Minibinder design against a Xenorhabdus peptidase C39 domain-containing protein

The target is a peptidase C39 domain-containing protein from Xenorhabdus.

Target sequence: MSDNLLAGLVLIAGYHGVNLDSQMIKQRFCDENGNVGVTQCLLAAKKNALYARVVKKKIERLKYIQLPALILNKDKSFFILLRAEEDKFLIYDIENKNTKVIDKEKFCNIYTEELLMVSSPKSQGASML

Starting binder: FPGLTPHGKKVLARLRVLSAYHKSEGSSDEEVRAFLEQLTNQLANTKKDAKILLELVDEIIAE

Modelled complex:
Amino acid sequence: MSDNLLAGLVLIAGYHGVNLDSQMIKQRFCDENGNVGVTQCLLAAKKNALYARVVKKKIERLKYIQLPALILNKDKSFFILLRAEEDKFLIYDIENKNTKVIDKEKFCNIYTEELLMVSSPKSQGASML
Amino acid sequence: FPGLTPHGKKVLARLRVLSAYHKSEGSSDEEVRAFLEQLTNQLANTKKDAKILLELVDEIIAE
């Protein structure tokens, strides 16, 4: 069970101007065991007009993607990736409420090459009138 | 927020979301201020953006 996954989704949705109700999501979108995993988060995002998808990206590609995004760690935990450069990665540790700057070698040791990307049609085109 | 670059505006959005989260988790105003100042320095690309964002921290906390 990962409260950090749902918390991370709510935080990234907030960045896009979408206010997700985490208690309602836990109640309505949980699996049969009461857990909110990646599948449940994808469904909840869709119901809230967010585009969320799990993608596989090699570490060298992370400097090109839309951030923030949720990185999936080898130990089954989740961090928010705030900034990616050639040799440095800024993550937000949701549970500890702090940031860490980690080098590429250390990031490779935790990163599964999968991440949850979240975007909103509103933030990408909302100002086009 | 006149004067912020497009990147600076993205940083502002991140500060707002994380300020609200830290408050909801029980952090004091002083703890949130320290975090937002640190995050600003980690994310801003120019001194001008950093200065503007640092001046906004107390307003962000009050939201």
């Amino acid at each position: 069970m990962s409260d950090n996954l749902l918390a991370g989704l709510v935080l990234i949705a907030g960045y896009h101007g979408v206010n997700l109700d985490s208690q309602m999501i836990k109640q309505r979108f949980c699996d049969e065991n009461g857990n909110v995993g990646v599948t449940q988060c994808l469904l909840a995002a869709k119901k809230n007009a967010l585009y969320a998808r799990v993608v596989k990206k090699k570490i060298e590609r992370l400097k090109y993607i839309q951030l923030p995004a949720l990185i999936l760690n080898k130990d089954k935990s989740f961090f928010i990736l705030l900034r990616a450069e050639e040799d440095k990665f800024l993550i937000y540790d949701i549970e500890n409420k702090n940031t860490k700057v980690i080098d590429k070698e250390k990031f490779c040791n935790i990163y599964t090459e999968e991440l949850l990307m979240v975007s909103s049609p509103k933030s990408q085109g909302a100002s086009m009138l | 927020f006149p004067g912020l670059t497009p990147h600076g505006k993205k940083v502002l959005a991140r500060l707002r979301v994380l300020s609200a989260y830290h408050k909801s988790e029980g952090s004091s105003d002083e703890e949130v201020r320290a975090f937002l100042e640190q995050l600003t320095n980690q994310l801003a690309n120019t001194k001008k953006d950093a200065k503007i964002l640092l001046e906004l921290v107390d307003e962000i906390i009050a939201e």

All structures and binding outcomes here are computer predictions, not measurements.

The first trial makes the replacements Y21F, E25F and Q38R in the binder, and predicted affinity is far lower. Originally, Tyr21 in helix 1 lies against target Leu11, Tyr92, Ile94 and Lys97 and hydrogen-bonds to the Ile94 backbone, while Glu25 touches target Lys97 and Gln38 bonds to target Thr99. The variant cannot be placed reliably. Losing the tyrosine hydroxyl may matter, but so may either other change.

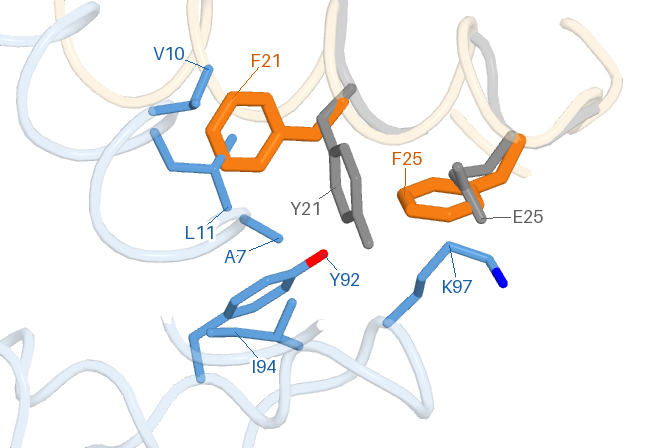
Y21F and E25F are overlaid on the earlier pose near target Leu11, Ile94 and Lys97, with old side chains gray, new ones orange and target residues blue. Throughout, dashed lines are the polar contacts of just the one model drawn; the description keeps to bonds found in a majority of the models.

Trial 2 combines E25Q, S27D and Q38K, and predicted binding is improved. Loop residue Ser27 only grazes target Lys97, whereas Asp27 forms a salt bridge with it, and Gln25 stays against the same lysine. In helix 2, Lys38 trades the glutamine's hydrogen bond for bonds to target Asn98 and the Thr99 backbone. These polar contacts plausibly outweigh the lost packing of Tyr21 against target Tyr92. This variant becomes the working design.

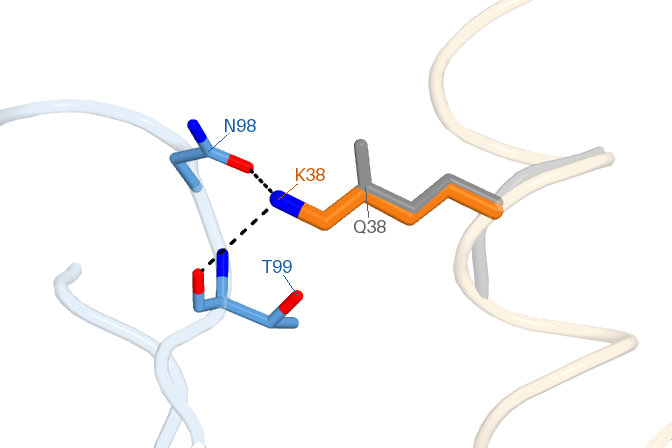
Q38K is shown beside target Asn98 and Thr99.

With Y21I, K38I and L39Y in trial 3, computed binding goes down sharply. No dependable pose emerges. Isoleucine cannot reproduce the Tyr21 ring or the side-chain hydrogen bonds of Lys38, and a tyrosine may not fit where Leu39 just brushes target Leu82 and Thr99.

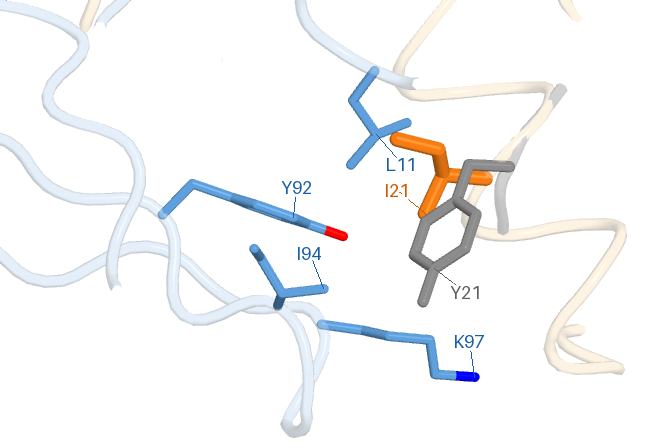
Y21I is overlaid on the earlier pose among target Leu11, Tyr92, Ile94 and Lys97.

Trial 4 introduces K10R, Q25E and L43G, which are predicted to weaken binding. Gly43 keeps the backbone hydrogen bond to target Arg83 but gives up the leucine's packing against Arg83 and Leu90, a likely cost. Arg10 scarcely reaches target Tyr15, where Lys10 rests, while Glu25 still meets target Lys97.

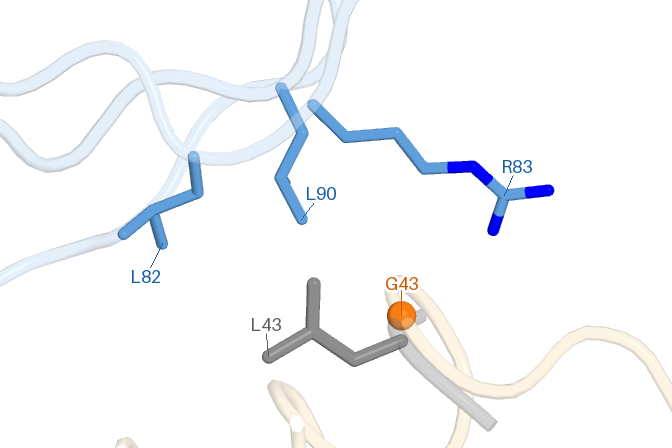
L43G is shown with target Leu82, Arg83 and Leu90.

In trial 5, Q42R and A44I make the design much less likely to bind, by the model. Gln42 in helix 2 touches target Leu90 and hydrogen-bonds to Thr99 and Arg83, whereas loop residue Ala44 hardly meets the target. A longer, charged arginine may fit poorly near target Arg83, though there is no reliable pose to confirm it.

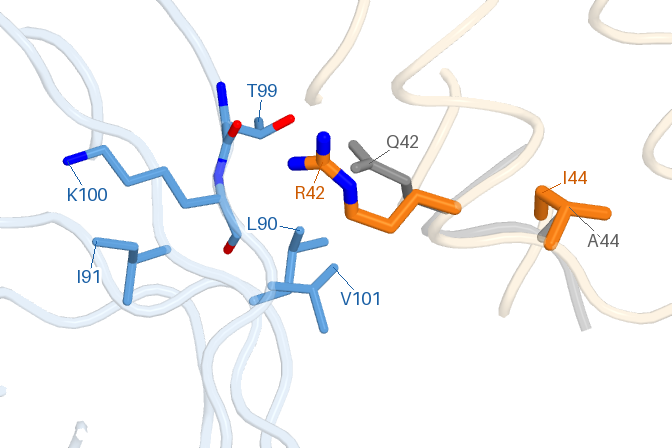
Q42R and A44I are overlaid on the earlier pose near target Leu90, Thr99 and Val101.

Trial 6 pairs K10E with Y21T, and predicted binding is greatly reduced. The model finds no convincing placement. Threonine is probably too short to span target Leu11, Ile94 and Lys97 as Tyr21 does, and Glu10 reverses a charge beside target Tyr15.

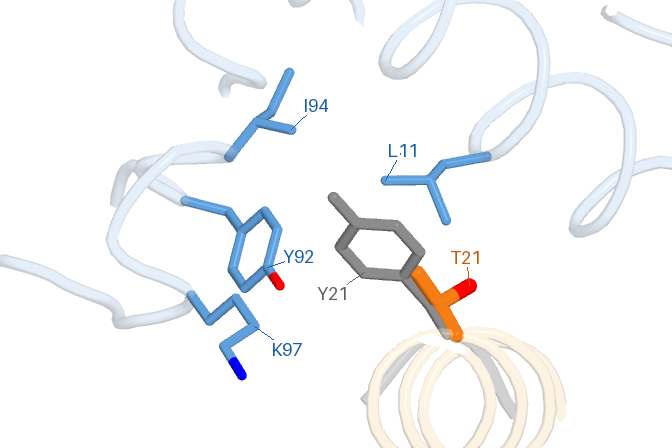
Y21T is overlaid on the earlier pose by target Leu11, Ile94 and Lys97.

A13V and Y21Q follow in trial 7, giving much lower predicted affinity. The pose is again unresolved. Glutamine can hydrogen-bond but lacks the broad ring of Tyr21, and valine adds branching where Ala13 meets target Tyr15.

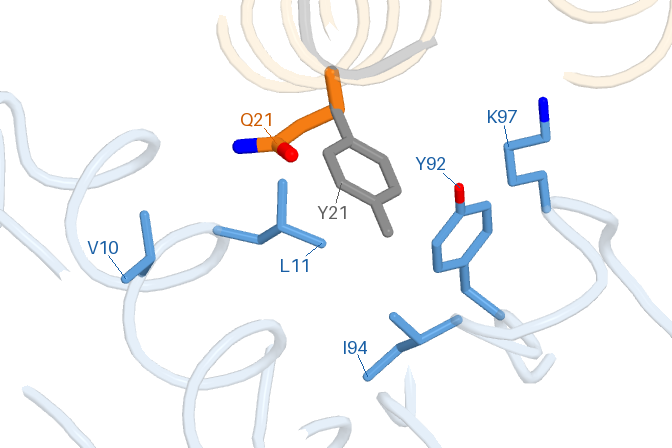
Y21Q is overlaid on the earlier pose near target Leu11, Tyr92 and Ile94.

Trial 8 makes A13S, Y21W and N45Y, and computed binding goes down. Trp21 holds target Leu11 and Ile94 and adds Ala7 and Tyr92, but leaves Lys97. Ser13 exchanges packing against target Tyr15 for a bond to its backbone. Tyr45 leans on target Arg83 instead of hydrogen-bonding to it, and binder Leu43 loses its hold on that arginine. A large ring seems to fit at position 21, so some of the cost may arise around target Arg83.

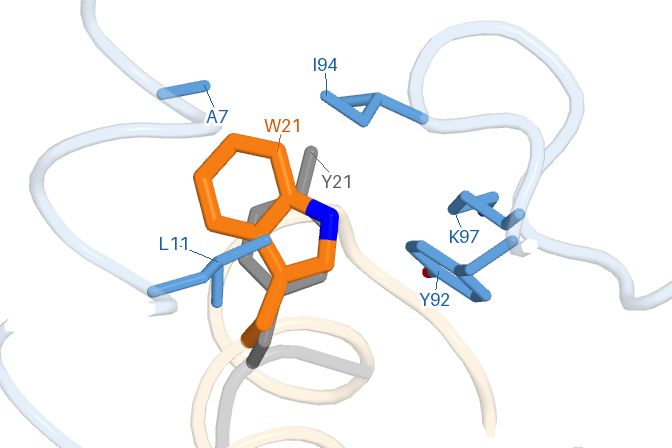
Y21W is shown among target Ala7, Leu11, Tyr92, Ile94 and Lys97.

The replacements in trial 9, K10R, A13W and Y21S, are predicted to weaken binding severely. No trustworthy pose results. Tryptophan may crowd target Tyr15 where Ala13 fits, while serine removes most of the surface that Tyr21 offers to target Leu11 and Ile94.

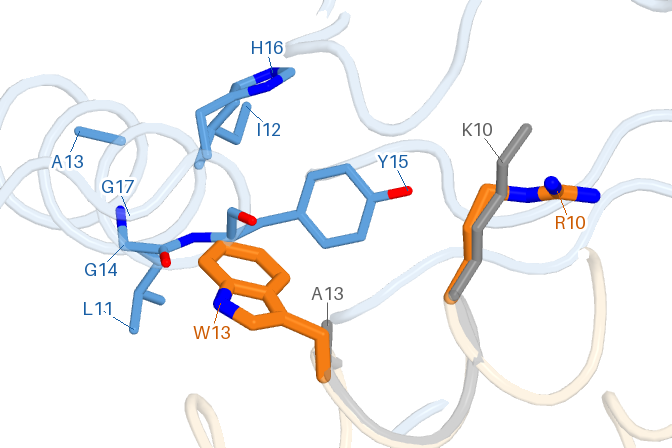
A13W and K10R are overlaid on the earlier pose beside target Gly14, Tyr15 and His16.

Trial 10 tests Y21E and L43F, and predicted affinity falls steeply. The binder's placement is uncertain. Glutamate would bring a charge next to nonpolar target Leu11 and Ile94, and phenylalanine may be too bulky for the place of Leu43 against target Arg83 and Leu90.

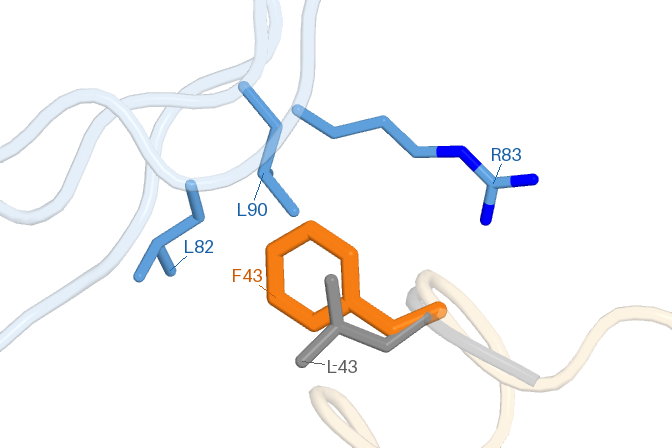
L43F is overlaid on the earlier pose with target Leu82, Arg83 and Leu90.

After L18I and Y21V in trial 11, the model rates binding as far less likely. It settles on no clear pose. Leu18 and Tyr21 both cover target Leu11, with Leu18 also reaching target Tyr92. Both replacements are nonpolar but branch near the backbone, which suggests that hydrophobicity alone is not enough here.

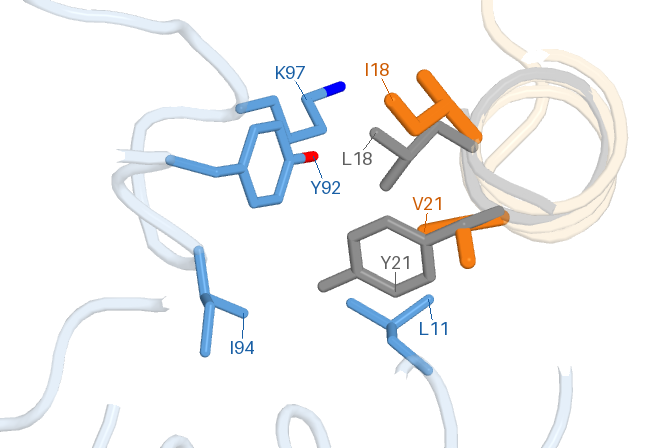
Y21V and L18I are overlaid on the earlier pose near target Leu11, Tyr92 and Ile94.

Trial 12 brings V17I and D27L, and computed binding drops a long way. Leucine cannot keep the salt bridge from Asp27 to target Lys97, and isoleucine enlarges Val17 where it sits against target Leu11 and Gly14. Without a reliable pose, either remains a possible cause.

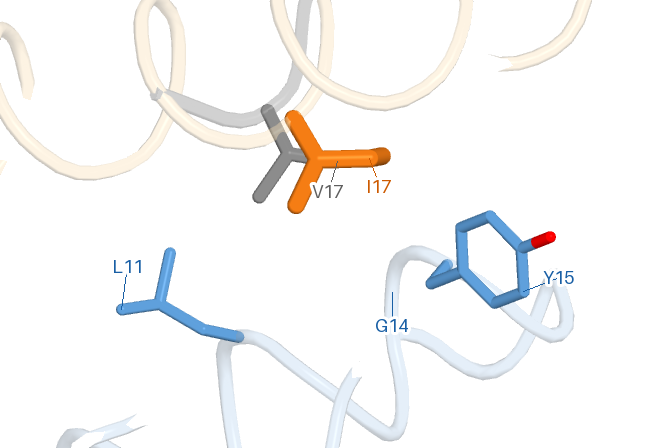
V17I is shown with target Leu11, Gly14 and Tyr15.

In trial 13, K10M, Q25S and Q42M leave predicted binding greatly reduced. Met42 lies against target Leu90, Thr99 and Val101 but lacks the glutamine's hydrogen bond to Thr99, and binder Lys38 loses its bond to target Asn98. Met10 largely slips off target Tyr15, while Ser25 still touches target Lys97. The added packing apparently does not repay these losses.

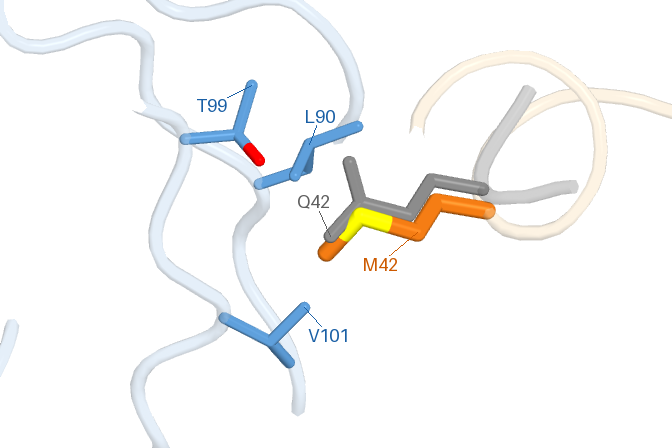
Q42M is shown against target Leu90, Thr99 and Val101.

Trial 14 makes R14I and T40I, and predicted affinity is higher. Arg14 in helix 1 touches target Tyr15 and bonds to the backbones of Leu67 and Leu82. Ile14 gives up those bonds, keeps Tyr15 and packs against target Leu82, which binder Leu43 now reaches too. This nonpolar cluster may explain the gain, although Ile40, with no lasting target contact, could act indirectly. Both replacements enter the working design.

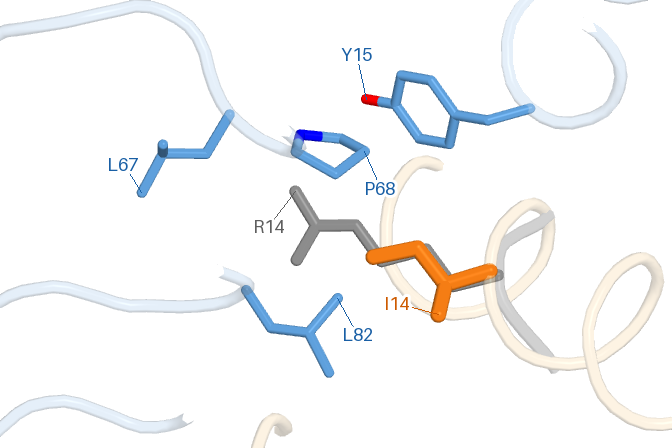
R14I is shown with target Tyr15, Leu67, Pro68 and Leu82.

With I14K, V17Y and L18F in trial 15, computed binding goes down heavily. Lys14 loses target Leu82, though Phe18 reaches it, and Tyr17 adds a bond to the backbone of target Val10. Meanwhile binder Lys10 and Ala13 leave target Tyr15, and Tyr21 leaves target Ile94. The larger rings may keep helix 1 from seating closely.

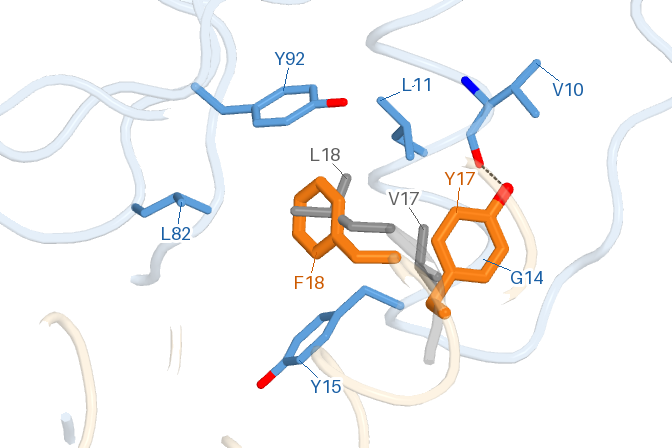
V17Y and L18F are shown near target Val10, Leu11, Leu82 and Tyr92.

Trial 16 combines V17Y and F35D, which are predicted to weaken binding greatly. The model offers no firm placement. Aspartate removes the helix 2 ring that covers target Tyr92 and Thr99, and tyrosine may again be too large for the spot Val17 occupies over target Gly14.

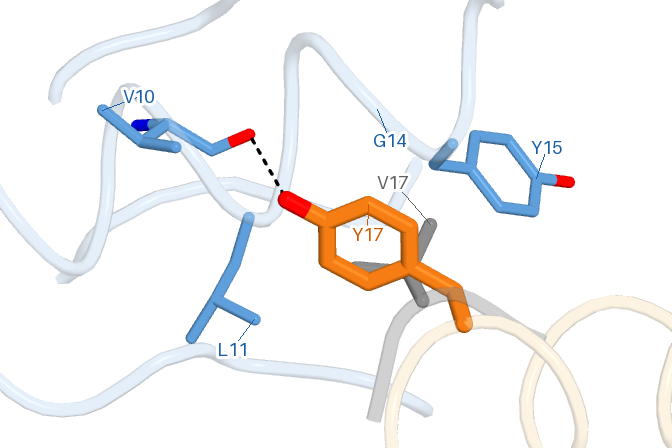
V17Y is shown beside target Val10, Leu11, Gly14 and Tyr15.

A13G, L18K and D27S, in trial 17, give far lower predicted affinity. The binder adopts a different pose: Lys18 meets target Tyr15 instead of Leu11 and Tyr92, which Gly13 now only skims, and Ser27 has no salt bridge. The cost of burying a charge in the place of Leu18 could drive the shift.

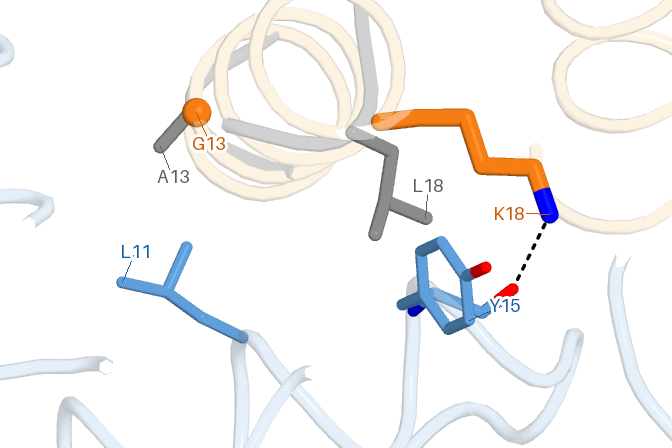
L18K and A13G are shown near target Leu11 and Tyr15, with the old binder overlaid on the new pose.

Trial 18 introduces A13I and V17L, and predicted binding is essentially unchanged. Ile13 keeps target Tyr15, while Leu17 keeps target Gly14 and trades Leu11 for Tyr15. Binder His7 and Lys10 gain contacts at the target's C-terminal end, perhaps offsetting the departure of Ile14 and Leu43 from target Leu82. The working design stays as it is.

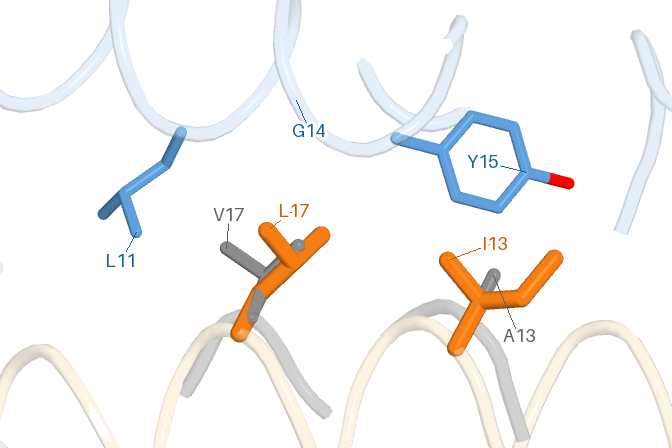
V17L and A13I are shown with target Leu11, Gly14 and Tyr15.

In trial 19, K10L and A44M leave computed binding about level. Leu10 retains target Tyr15 and adds Ser127, while Met44 makes no stable contact. Binder His7 and Ile14 reach target Leu129, and His7 bonds to target Arg83, but Gln42 loses its bond to that arginine and Leu43 leaves target Leu82. Gains and losses appear to cancel, and neither replacement is kept.

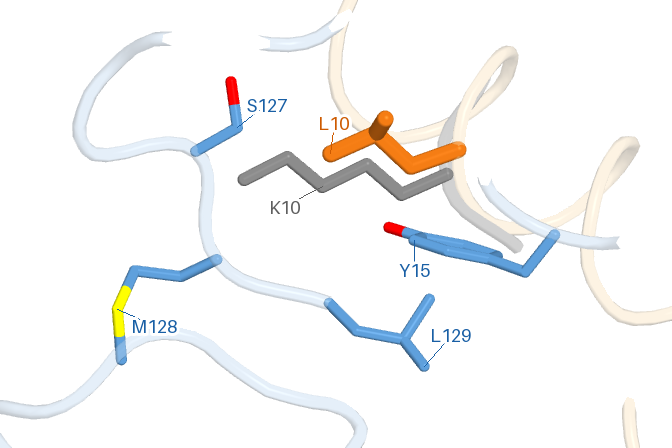
K10L is shown beside target Tyr15, Ser127, Met128 and Leu129.

The best design overall comes from trial 14. It carries R14I, E25Q, S27D, Q38K and T40I, with a confidently modelled interface and much higher predicted affinity than the starting binder.

Final binder: FPGLTPHGKKVLAILRVLSAYHKSQGDSDEEVRAFLEKLINQLANTKKDAKILLELVDEIIAE

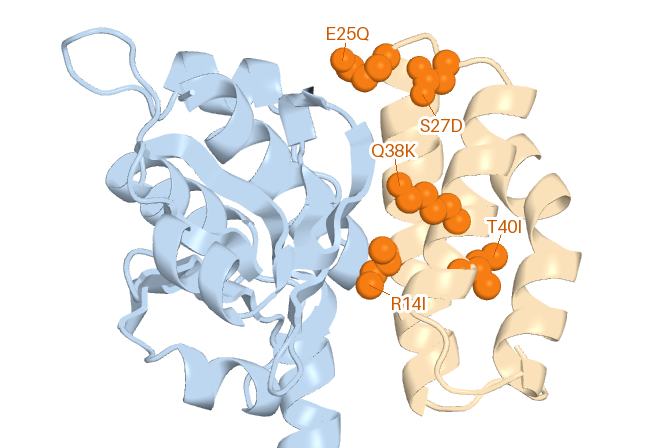
The final complex shows the target in pale blue and the binder in pale orange, with side chains that differ from the start as orange spheres.

Since every trial changes several residues, preferences at single positions are inferences. The predictions favor a largely nonpolar face on binder helix 1: Ile14 against target Tyr15 and Leu82, compact Val17 over target Leu11 and Gly14, Leu18 against target Leu11 and Tyr92, and Tyr21 across target Leu11, Ile94 and Lys97. Every variant lacking Tyr21 has lower predicted affinity, with the tryptophan variant losing least. Binder Phe35 and Leu43 extend the packing from helix 2, while positions 10 and 13 can accept aliphatic replacements.

Around this core, the predictions favor matched polar groups: acidic Asp27 for target Lys97, and hydrogen bonds from binder His22, Lys38, Gln42 and Asn45 to target Tyr92, Asn98, Thr99 and Arg83, respectively. They argue against charges at binder positions 14, 18, 21 and 35, large rings at 13 and 17, stripping the side chain from 43, and exchanging the polar contacts at 27, 38 and 42 for hydrophobic bulk.